Antibody variants against a Vibrio WGR domain-containing protein

A glutamine in the loop between a helix and a strand is the landmark of this site on the target, a WGR domain-containing protein from Vibrio. The binder is an antibody Fv, and its heavy chain (HC) and light chain (LC) meet around that side chain. All the structures and binding effects here come from computation rather than measurement.

Target: MPRSDLDGLDISTIKFKMYHCNDNGSNKLWGYTCLGADTLVVYGAKGQKLNFYRKTHQSELLARNYIDKKVKEKMKKQYQFTQINCFSKNELRFATP

Starting Fv: VH: QVQLQESGPGLVKPSETLSLTCTVSGFPIEYYFWHWVRQAPGKGLEWLGVILSKDYTYYNTPFTSRLTISVDTSKNQFSLKLSSVTAADTAVYYCARNDNRALDHWGQGTLVTVSS VL: EIVLTQSPDFQSVTPKEKVTITCRASQSVSSYLHWYQQKPDQSPKLLIKHASTLESGIPSRFSGSGSGTDFTLTINSLEAEDAATYYCQQSKNFPYTFGQGTKLEIK

Structure prediction before any mutation:
Amino acid sequence: MPRSDLDGLDISTIKFKMYHCNDNGSNKLWGYTCLGADTLVVYGAKGQKLNFYRKTHQSELLARNYIDKKVKEKMKKQYQFTQINCFSKNELRFATP
Amino acid sequence: QVQLQESGPGLVKPSETLSLTCTVSGFPIEYYFWHWVRQAPGKGLEWLGVILSKDYTYYNTPFTSRLTISVDTSKNQFSLKLSSVTAADTAVYYCARNDNRALDHWGQGTLVTVSS
Amino acid sequence: EIVLTQSPDFQSVTPKEKVTITCRASQSVSSYLHWYQQKPDQSPKLLIKHASTLESGIPSRFSGSGSGTDFTLTINSLEAEDAATYYCQQSKNFPYTFGQGTKLEIK
Repeated sequence: MPRSDLDGLDISTIKFKMYHCNDNGSNKLWGYTCLGADTLVVYGAKGQKLNFYRKTHQSELLARNYIDKKVKEKMKKQYQFTQINCFSKNELRFATP
Repeated sequence: QVQLQESGPGLVKPSETLSLTCTVSGFPIEYYFWHWVRQAPGKGLEWLGVILSKDYTYYNTPFTSRLTISVDTSKNQFSLKLSSVTAADTAVYYCARNDNRALDHWGQGTLVTVSS
Repeated sequence: EIVLTQSPDFQSVTPKEKVTITCRASQSVSSYLHWYQQKPDQSPKLLIKHASTLESGIPSRFSGSGSGTDFTLTINSLEAEDAATYYCQQSKNFPYTFGQGTKLEIK
């Protein structure tokens, strides 16, 4: 299978809303963007390659509801929105087929 | 450079509502978390609450029935309302920014006196 | 609610001596403990974040240590401008809480 996670995307142009928190001295990152019915997520430790995934929902509304719920969960863990960032492909780790 | 400035009336009558605004400059308020802390004369610091987003706040237990914290992103401000005040609410009130769980920037503080 | 207890409440200290202030939490706060300095008629100022990280612009004579429930702020070679009240504060859980404060005076 071609790499469907990046199909139709120029990842370097995608702006992620980035959240961070300190967890026992370790800086954790989580970020997202919504593209139509898709949610794109990056996560991991600061200074490391970030995990990337793309989830397609049955509708744009469902994608928004999913991400709104995730953002509230992250804020309860004291993740803070701190920047908007783009990533090069080599900064990300993709799932292997 | 982030700067915070508290503003509001310095004198409030008992039973009325104390209302303060913190104006944030040098950084958009929709980032980070924003807190209110107060200090009664000669006493220690008392955490009042935090605004995490427009729709999500957390208040210290003694204040849950009287305290409202809100944000106005268009003015880059967040506000405190404390209802039904008594002399025990006389204090210096500080606003502060939360960066990664630490309160790294504080306003200069504003004294609010509750008196007839 | 997590209670923070500082020791001592008050200390009078000779310049250039080492000062140690402790903070004990009623339950583990991991490394989510911070130290603030407050001089008379001023706002609190962040000194140490996350137990041991020195805030930018703070003199290196200040240091912090500890994790879990027991934390220490150390001032090596105290200077006159260090006369202030010092607070620890936990951010493990809401509500955030402060210690009762430690007032340092210079002899």

Numbering runs sequentially along each chain rather than following an antibody scheme. Binder residues are marked HC or LC, and unmarked residues are the target's. The glutamine is Q78, flanked by a helix carrying M75 to K77 and a strand carrying Q80 to T82. Another strand, H20 to D23, runs into a loop at N24. Each variant is built on the best design so far, the template, and compared with it.

1. With LC S91→D, predicted affinity decreases sharply. This CDR-L3 serine hydrogen-bonds to Q78 through its backbone. Aspartate could in principle do the same, but the variant cannot be placed reliably on the target, perhaps because a negative charge is poorly tolerated in the surface around Q78. The starting design remains the template.

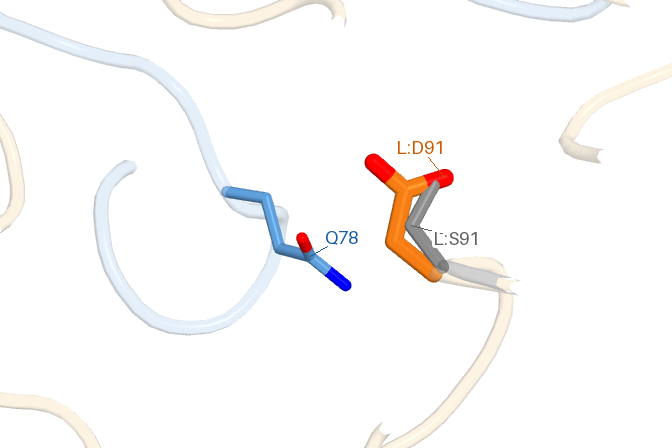
LC S91→D beside Q78, overlaid on the template's pose, with the old side chain gray, the new one orange and the target blue. The close-ups each come from a single predicted structure, whose polar contacts are dashed; the description keeps to bonds found in a majority of the models.

2. For HC Y32→N + HC N100→L, the predicted effect is strongly positive. In CDR-H3, the old asparagine hydrogen-bonds to N27 and the N22 backbone. Leucine gives up those bonds and lies against H20 and C21, keeping the backbone bond to Q80. In CDR-H1, HC N32 loses the tyrosine's contact with T82 but preserves the main-chain bond to F81, and LC Y32 no longer rests on N22. Covering H20 and C21 with a nonpolar side chain may be worth more than hydrogen bonds that compete with water, though the credit cannot be assigned to either substitution. Both enter the template.

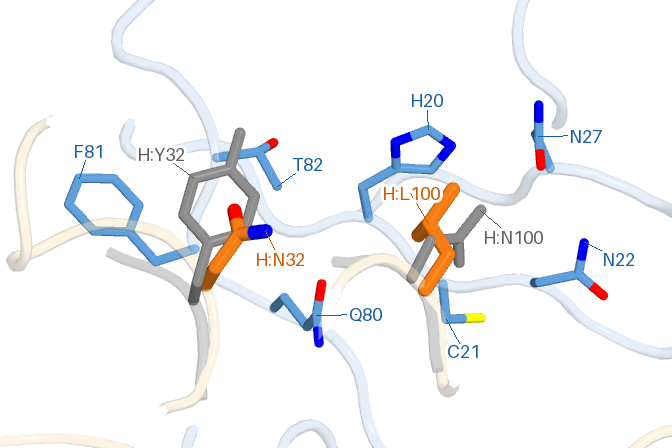
HC N100→L and HC Y32→N with target H20, C21, N22, N27 and Q80 to T82.

3. Computed binding goes down with HC S53→I + LC S91→A. Isoleucine in CDR-H2 still contacts M75, and alanine retains the backbone bond to Q78, while the main-chain bond between HC N32 and F81 disappears. A bulkier residue against the helix might shift the heavy chain, but the contacts do not settle which substitution is responsible. Neither is kept.

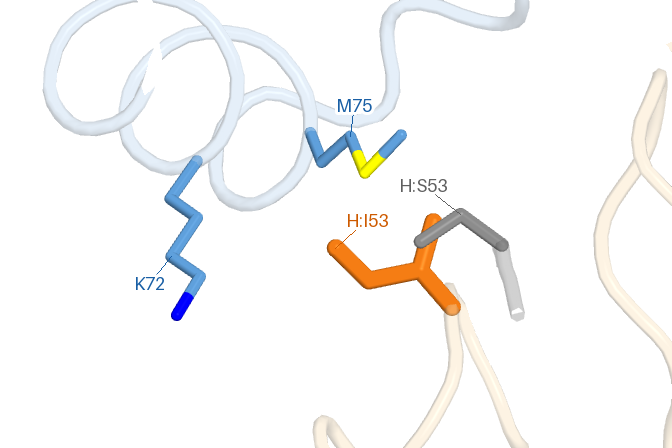
HC S53→I near target K72 and M75.

4. HC L52→F + HC N98→L has a large negative predicted effect. In the template, HC L52 leans on M75, and HC N98 hydrogen-bonds to Q80 through both backbone and side chain. Leucine cannot make that side-chain bond, and phenylalanine may crowd the helix. With no dependable model of the complex, both explanations remain inferences.

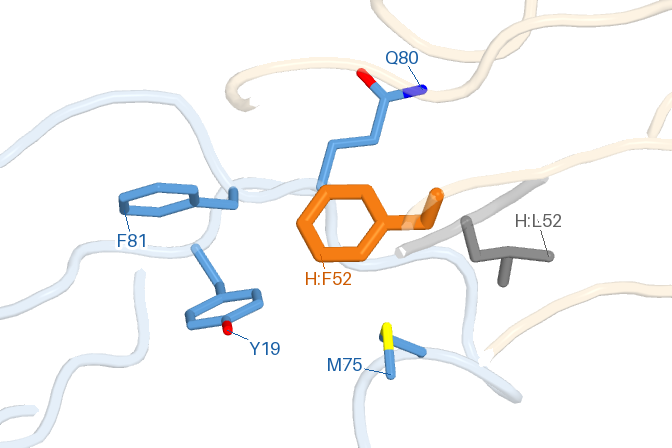
HC L52→F on the template's pose, with target Y19, M75, Q80 and F81.

5. After LC Y32→L, predicted affinity decreases. The CDR-L1 tyrosine hydrogen-bonds to the backbone of N22 and N24 and lies against N24, whereas leucine only grazes those residues. This is a polar stretch of the target, and the likely cost is that leucine offers it no hydrogen-bonding group. The template is unchanged.

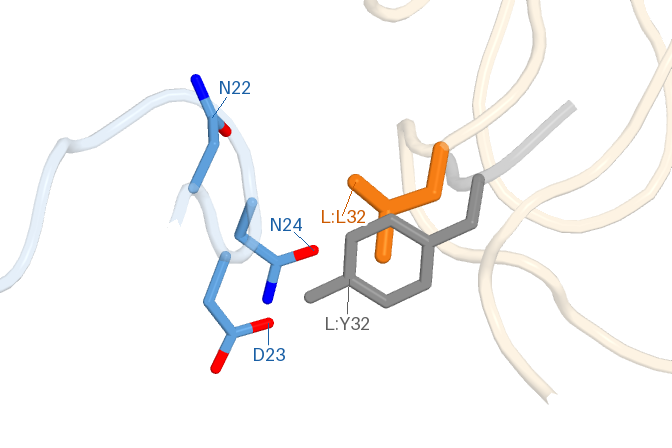
LC Y32→L facing target N22, D23 and N24.

6. Combining HC N32→Y + HC Y56→F + HC L100→N + LC Y96→R sends computed binding steeply down, and no reliable pose emerges. The substitutions at HC 32 and HC 100 undo variant 2, which is already expected to be costly. HC Y56, beside M75 and K76, loses its hydroxyl, while LC Y96, which both touches and hydrogen-bonds to Q78, becomes a flexible cation. Their separate costs are unknown.

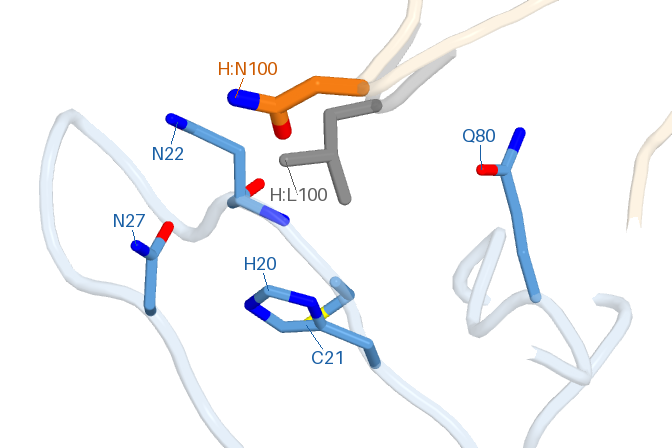
HC L100→N on the template's pose, among target H20, C21, N22, N27 and Q80.

7. HC Y56→L leaves predicted affinity about the same. The CDR-H2 tyrosine spans M75 and K76, and leucine reaches only K76. LC S31 gains a backbone bond to N24, while those from HC N32 to F81 and from LC K92 to Q78 drop out. The helix apparently does not require an aromatic ring here, and losing the F81 bond need not be costly overall. The template keeps its tyrosine.

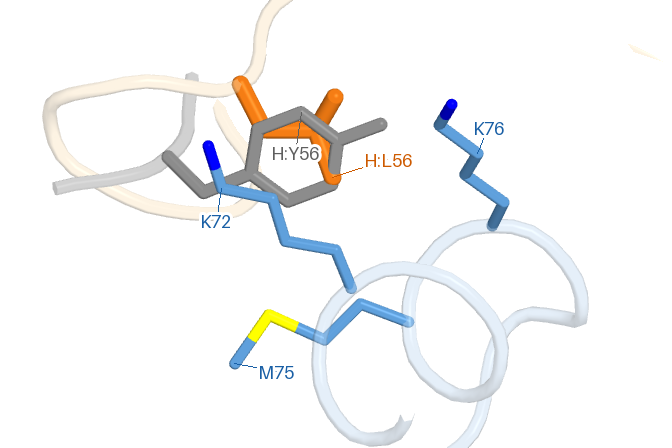
HC Y56→L alongside target K72, M75 and K76.

8. The predicted effect of LC F94→H is strongly negative. This CDR-L3 phenylalanine sits against Q78, as do HC F33 and LC Y96. Histidine is aromatic too, but smaller and more polar, and the variant finds no convincing binding position. That suggests this side of Q78 needs a hydrophobic face as well as a flat one.

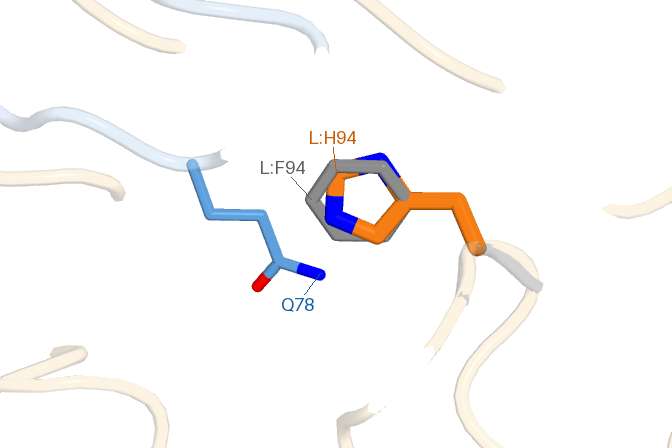
LC F94→H next to target Q78, overlaid on the template's pose.

9. Computed binding goes down sharply with HC R101→N. From CDR-H3, arginine hydrogen-bonds to the backbones of N22 and K77 and runs alongside Q78, linking the two segments of the site. Asparagine is uncharged and probably too short to bridge them, although the resulting complex is too uncertain to inspect.

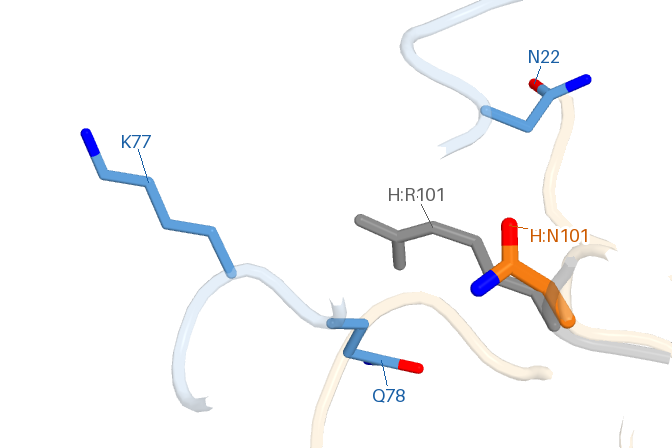
HC R101→N on the template's pose, with target N22, K77 and Q78.

10. HC S53→L + HC L100→Q brings a large decrease in predicted affinity. The small serine beside M75 becomes bulky, and the leucine covering H20 and C21 becomes polar. No trustworthy pose remains to distinguish these effects. As in variant 3, a larger residue at HC 53 accompanies a loss, but again it does not come alone.

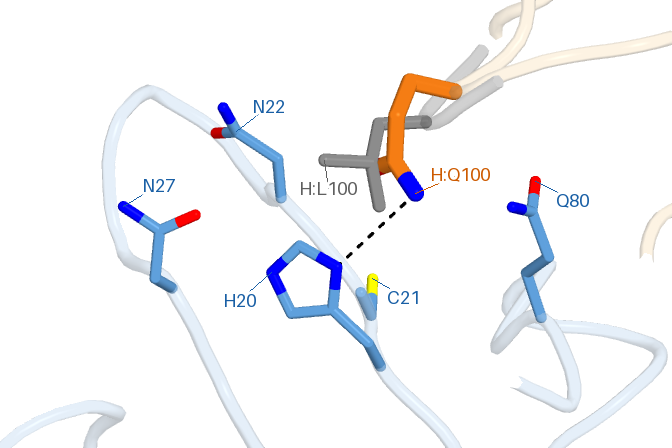
HC L100→Q with target H20, C21, N22, N27 and Q80.

11. For HC E30→K + LC H50→Y, the predicted effect is negative by a wide margin. HC E30 only brushes F81 in the template, while LC H50 in CDR-L2 rests against N22. The charge reversal could disturb CDR-H1, or the larger ring could fit badly at N22. The variant's placement is too doubtful to tell.

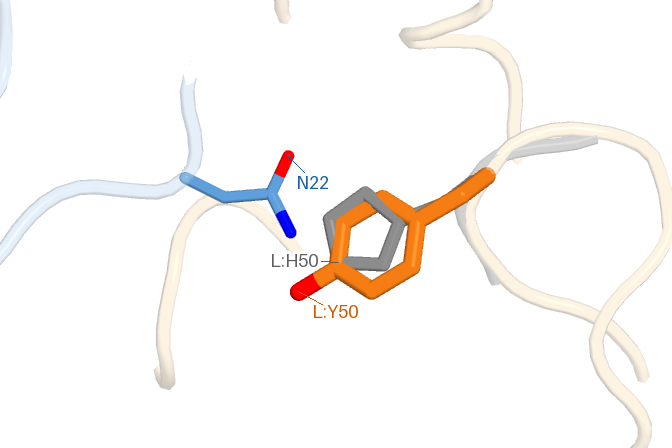
LC H50→Y beside target N22, overlaid on the template's pose.

12. Predicted affinity decreases greatly with HC Y31→N. The tyrosine lies along F81, T82 and Q83, giving CDR-H1 a broad contact with that part of the target. A short polar amide presumably cannot cover the same surface, and the Fv no longer settles into a well-defined pose.

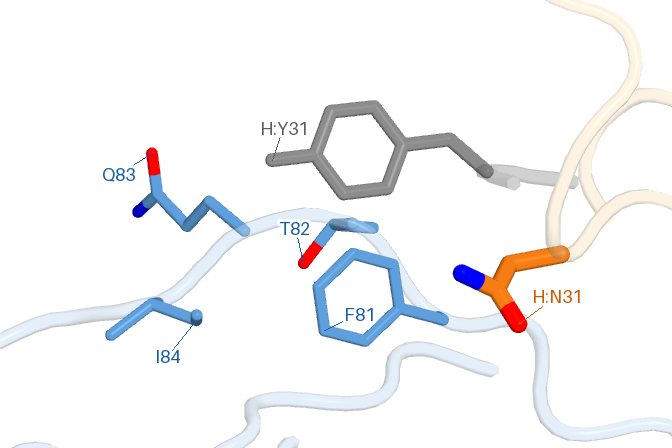
HC Y31→N with target F81, T82, Q83 and I84.

13. With HC E30→I, computed binding goes far down. The glutamate makes only a glancing contact with F81, so the contacts do not explain why the variant lacks a reliable pose. An effect on loop shape or overall charge is possible, and would also fit variant 11. The template is still variant 2.

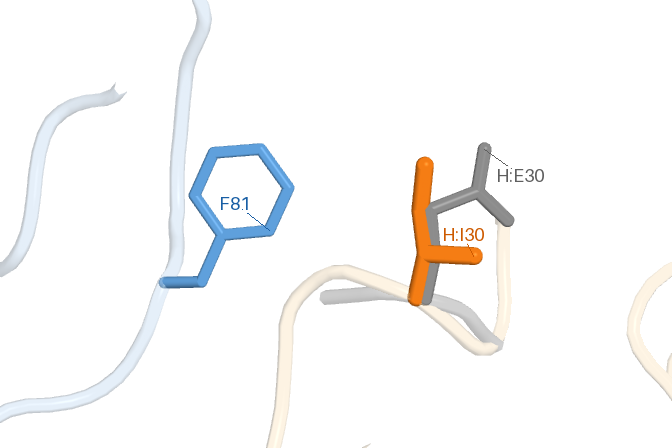
HC E30→I near target F81, shown on the template's pose.

14. HC Y31→H + HC L52→F + LC N93→D + LC F94→D has a strongly negative predicted effect. The heavy-chain substitutions alter residues touching F81 to Q83 and M75. The light-chain pair removes the ring against Q78 and puts acidic groups both there and at LC 93, which scarcely reaches it. No credible complex results. Variant 8 makes the loss of LC F94 a reasonable suspect, without clearing the others.

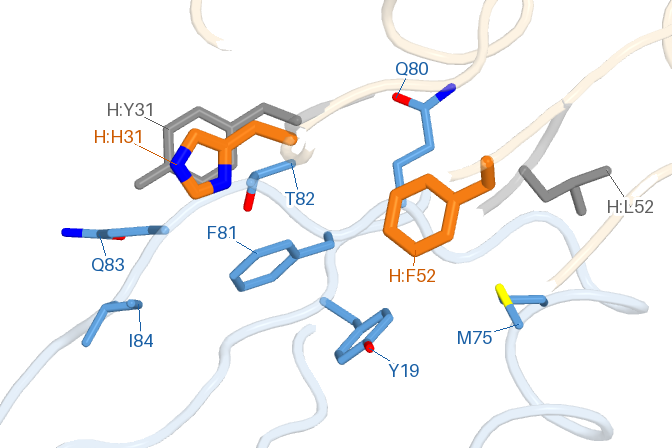
HC Y31→H and HC L52→F on the template's pose, with target Y19, M75 and Q80 to I84.

15. Predicted affinity decreases with HC N98→S + HC L100→N. Serine hardly reaches Q80, losing the asparagine's hydrogen bonds. HC N100 keeps its backbone bond to Q80 but gives up the leucine's contact with H20 and C21. Each substitution removes part of CDR-H3's hold on the strands, so both may contribute, and neither is carried forward.

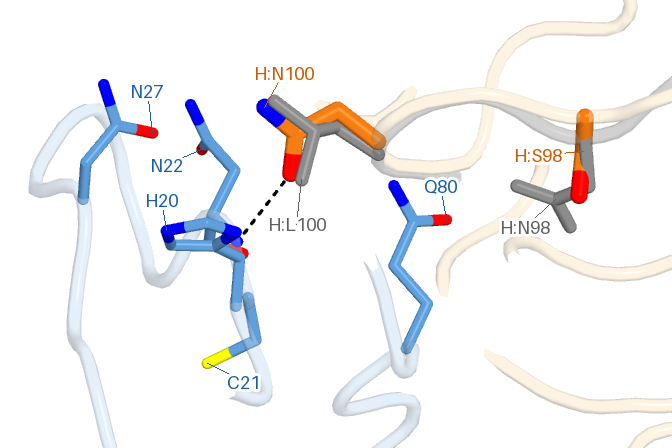
HC L100→N and HC N98→S with target H20, C21, N22, N27 and Q80.

16. With LC Y32→N, computed binding goes up. The tyrosine's bonds to the N22 and N24 backbone give way to a hydrogen bond from asparagine to D23. Nearby, LC S30 now contacts N24, and LC S31 makes a backbone bond to it. Leucine at LC 32 lowers predicted affinity, so shrinking the side chain is not enough. A short polar residue seems to let CDR-L1 settle against the target while still hydrogen-bonding. This variant becomes the template.

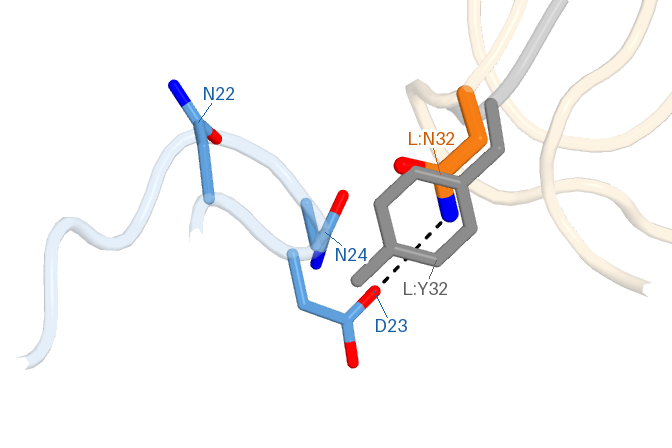
LC Y32→N facing target N22, D23 and N24.

17. The predicted effect of HC N98→S + HC L100→Q is strongly negative. Glutamine looks well connected: it hydrogen-bonds to H20 and to the H20 and N22 backbone, and keeps the backbone bond to Q80. HC D99 also gains a bond to Q80, and HC F33 a contact with Y79. Against that, the bonds from HC 98 to Q80 vanish, as do the contacts of HC 100 with C21 and LC H50 with N22. The new polar bonds may not repay these losses and the cost of shedding water. The template stays as it is.

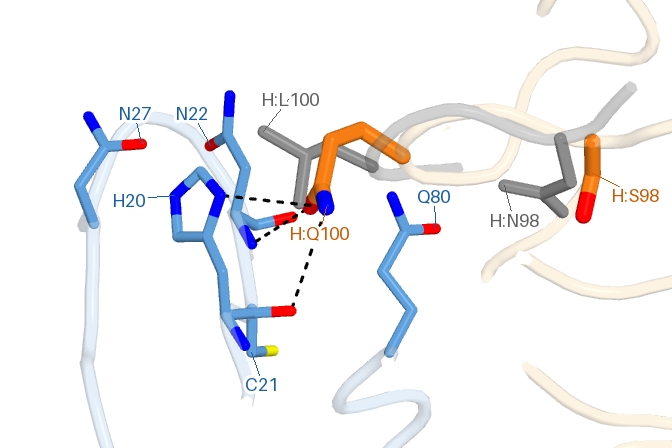
HC L100→Q and HC N98→S among target H20, C21, N22, N27 and Q80.

18. For HC Y31→I + HC N32→H + HC D99→N + LC S30→G, predicted affinity increases. Isoleucine preserves the contact with F81 and T82, suggesting that hydrophobic bulk suffices there. Histidine keeps the main-chain bond to F81 and adds a hydrogen bond to Q80, while HC 99 loses its charge and remains at the fringe of Q80. Glycine gives up most of the serine's contact with N24. Elsewhere, LC H50 gains a bond to N22, HC L100 leaves C21, and LC S31 loses a bond to N24. The new Q80 bond is a plausible contributor, but no substitution is isolated. All four are kept.

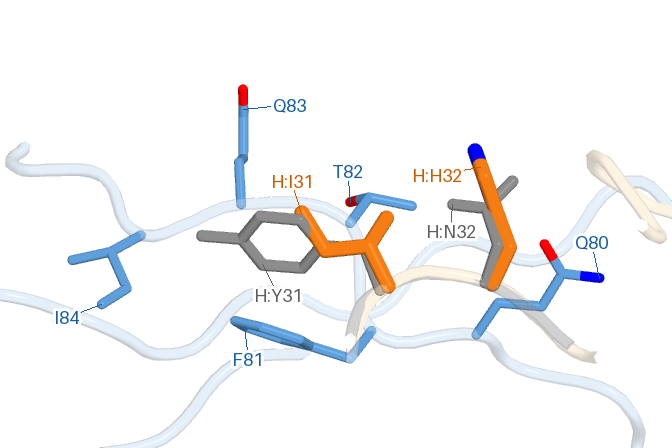
HC Y31→I and HC N32→H along target Q80 to I84.

Variant 18 is the best design overall, with a confidently modelled interface and computed binding far above the start. It differs from the starting Fv by HC Y31→I + HC Y32→H + HC D99→N + HC N100→L + LC S30→G + LC Y32→N.

Final Fv: VH: QVQLQESGPGLVKPSETLSLTCTVSGFPIEIHFWHWVRQAPGKGLEWLGVILSKDYTYYNTPFTSRLTISVDTSKNQFSLKLSSVTAADTAVYYCARNNLRALDHWGQGTLVTVSS VL: EIVLTQSPDFQSVTPKEKVTITCRASQSVGSNLHWYQQKPDQSPKLLIKHASTLESGIPSRFSGSGSGTDFTLTINSLEAEDAATYYCQQSKNFPYTFGQGTKLEIK

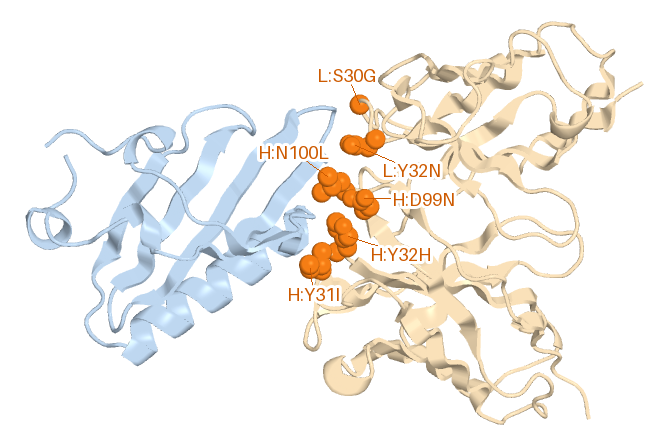
The whole final complex, with the target pale blue, the binder pale orange and side chains that differ from the start as orange spheres.

The predictions favor a binder that surrounds Q78 with aromatic side chains at HC 33, LC 94 and LC 96, and offers it backbone hydrogen bonds from LC 91 and LC 92. They favor arginine at HC 101, which bridges N22 and K77 and, in the final model, forms a salt bridge with D23. Around Q80, the preferred combination is polar partners, HC N98 and HC H32, flanked by hydrophobic ones: leucine at HC 100 against H20, and isoleucine or tyrosine at HC 31 against F81 and T82. The stretch from N22 to N24 suits asparagine at LC 32 and histidine at LC 50. Beside the helix, HC 56 accepts tyrosine or leucine.

The clearest things to avoid are an acid at LC 91, a polar ring at LC 94, a short amide at HC 31 or HC 101, leucine at LC 32 and, for reasons the contacts leave open, the loss of HC E30. Polar residues at HC 100, replacement of HC N98 and extra bulk at HC 52 or HC 53 also look unfavorable, though that evidence comes only from combined substitutions.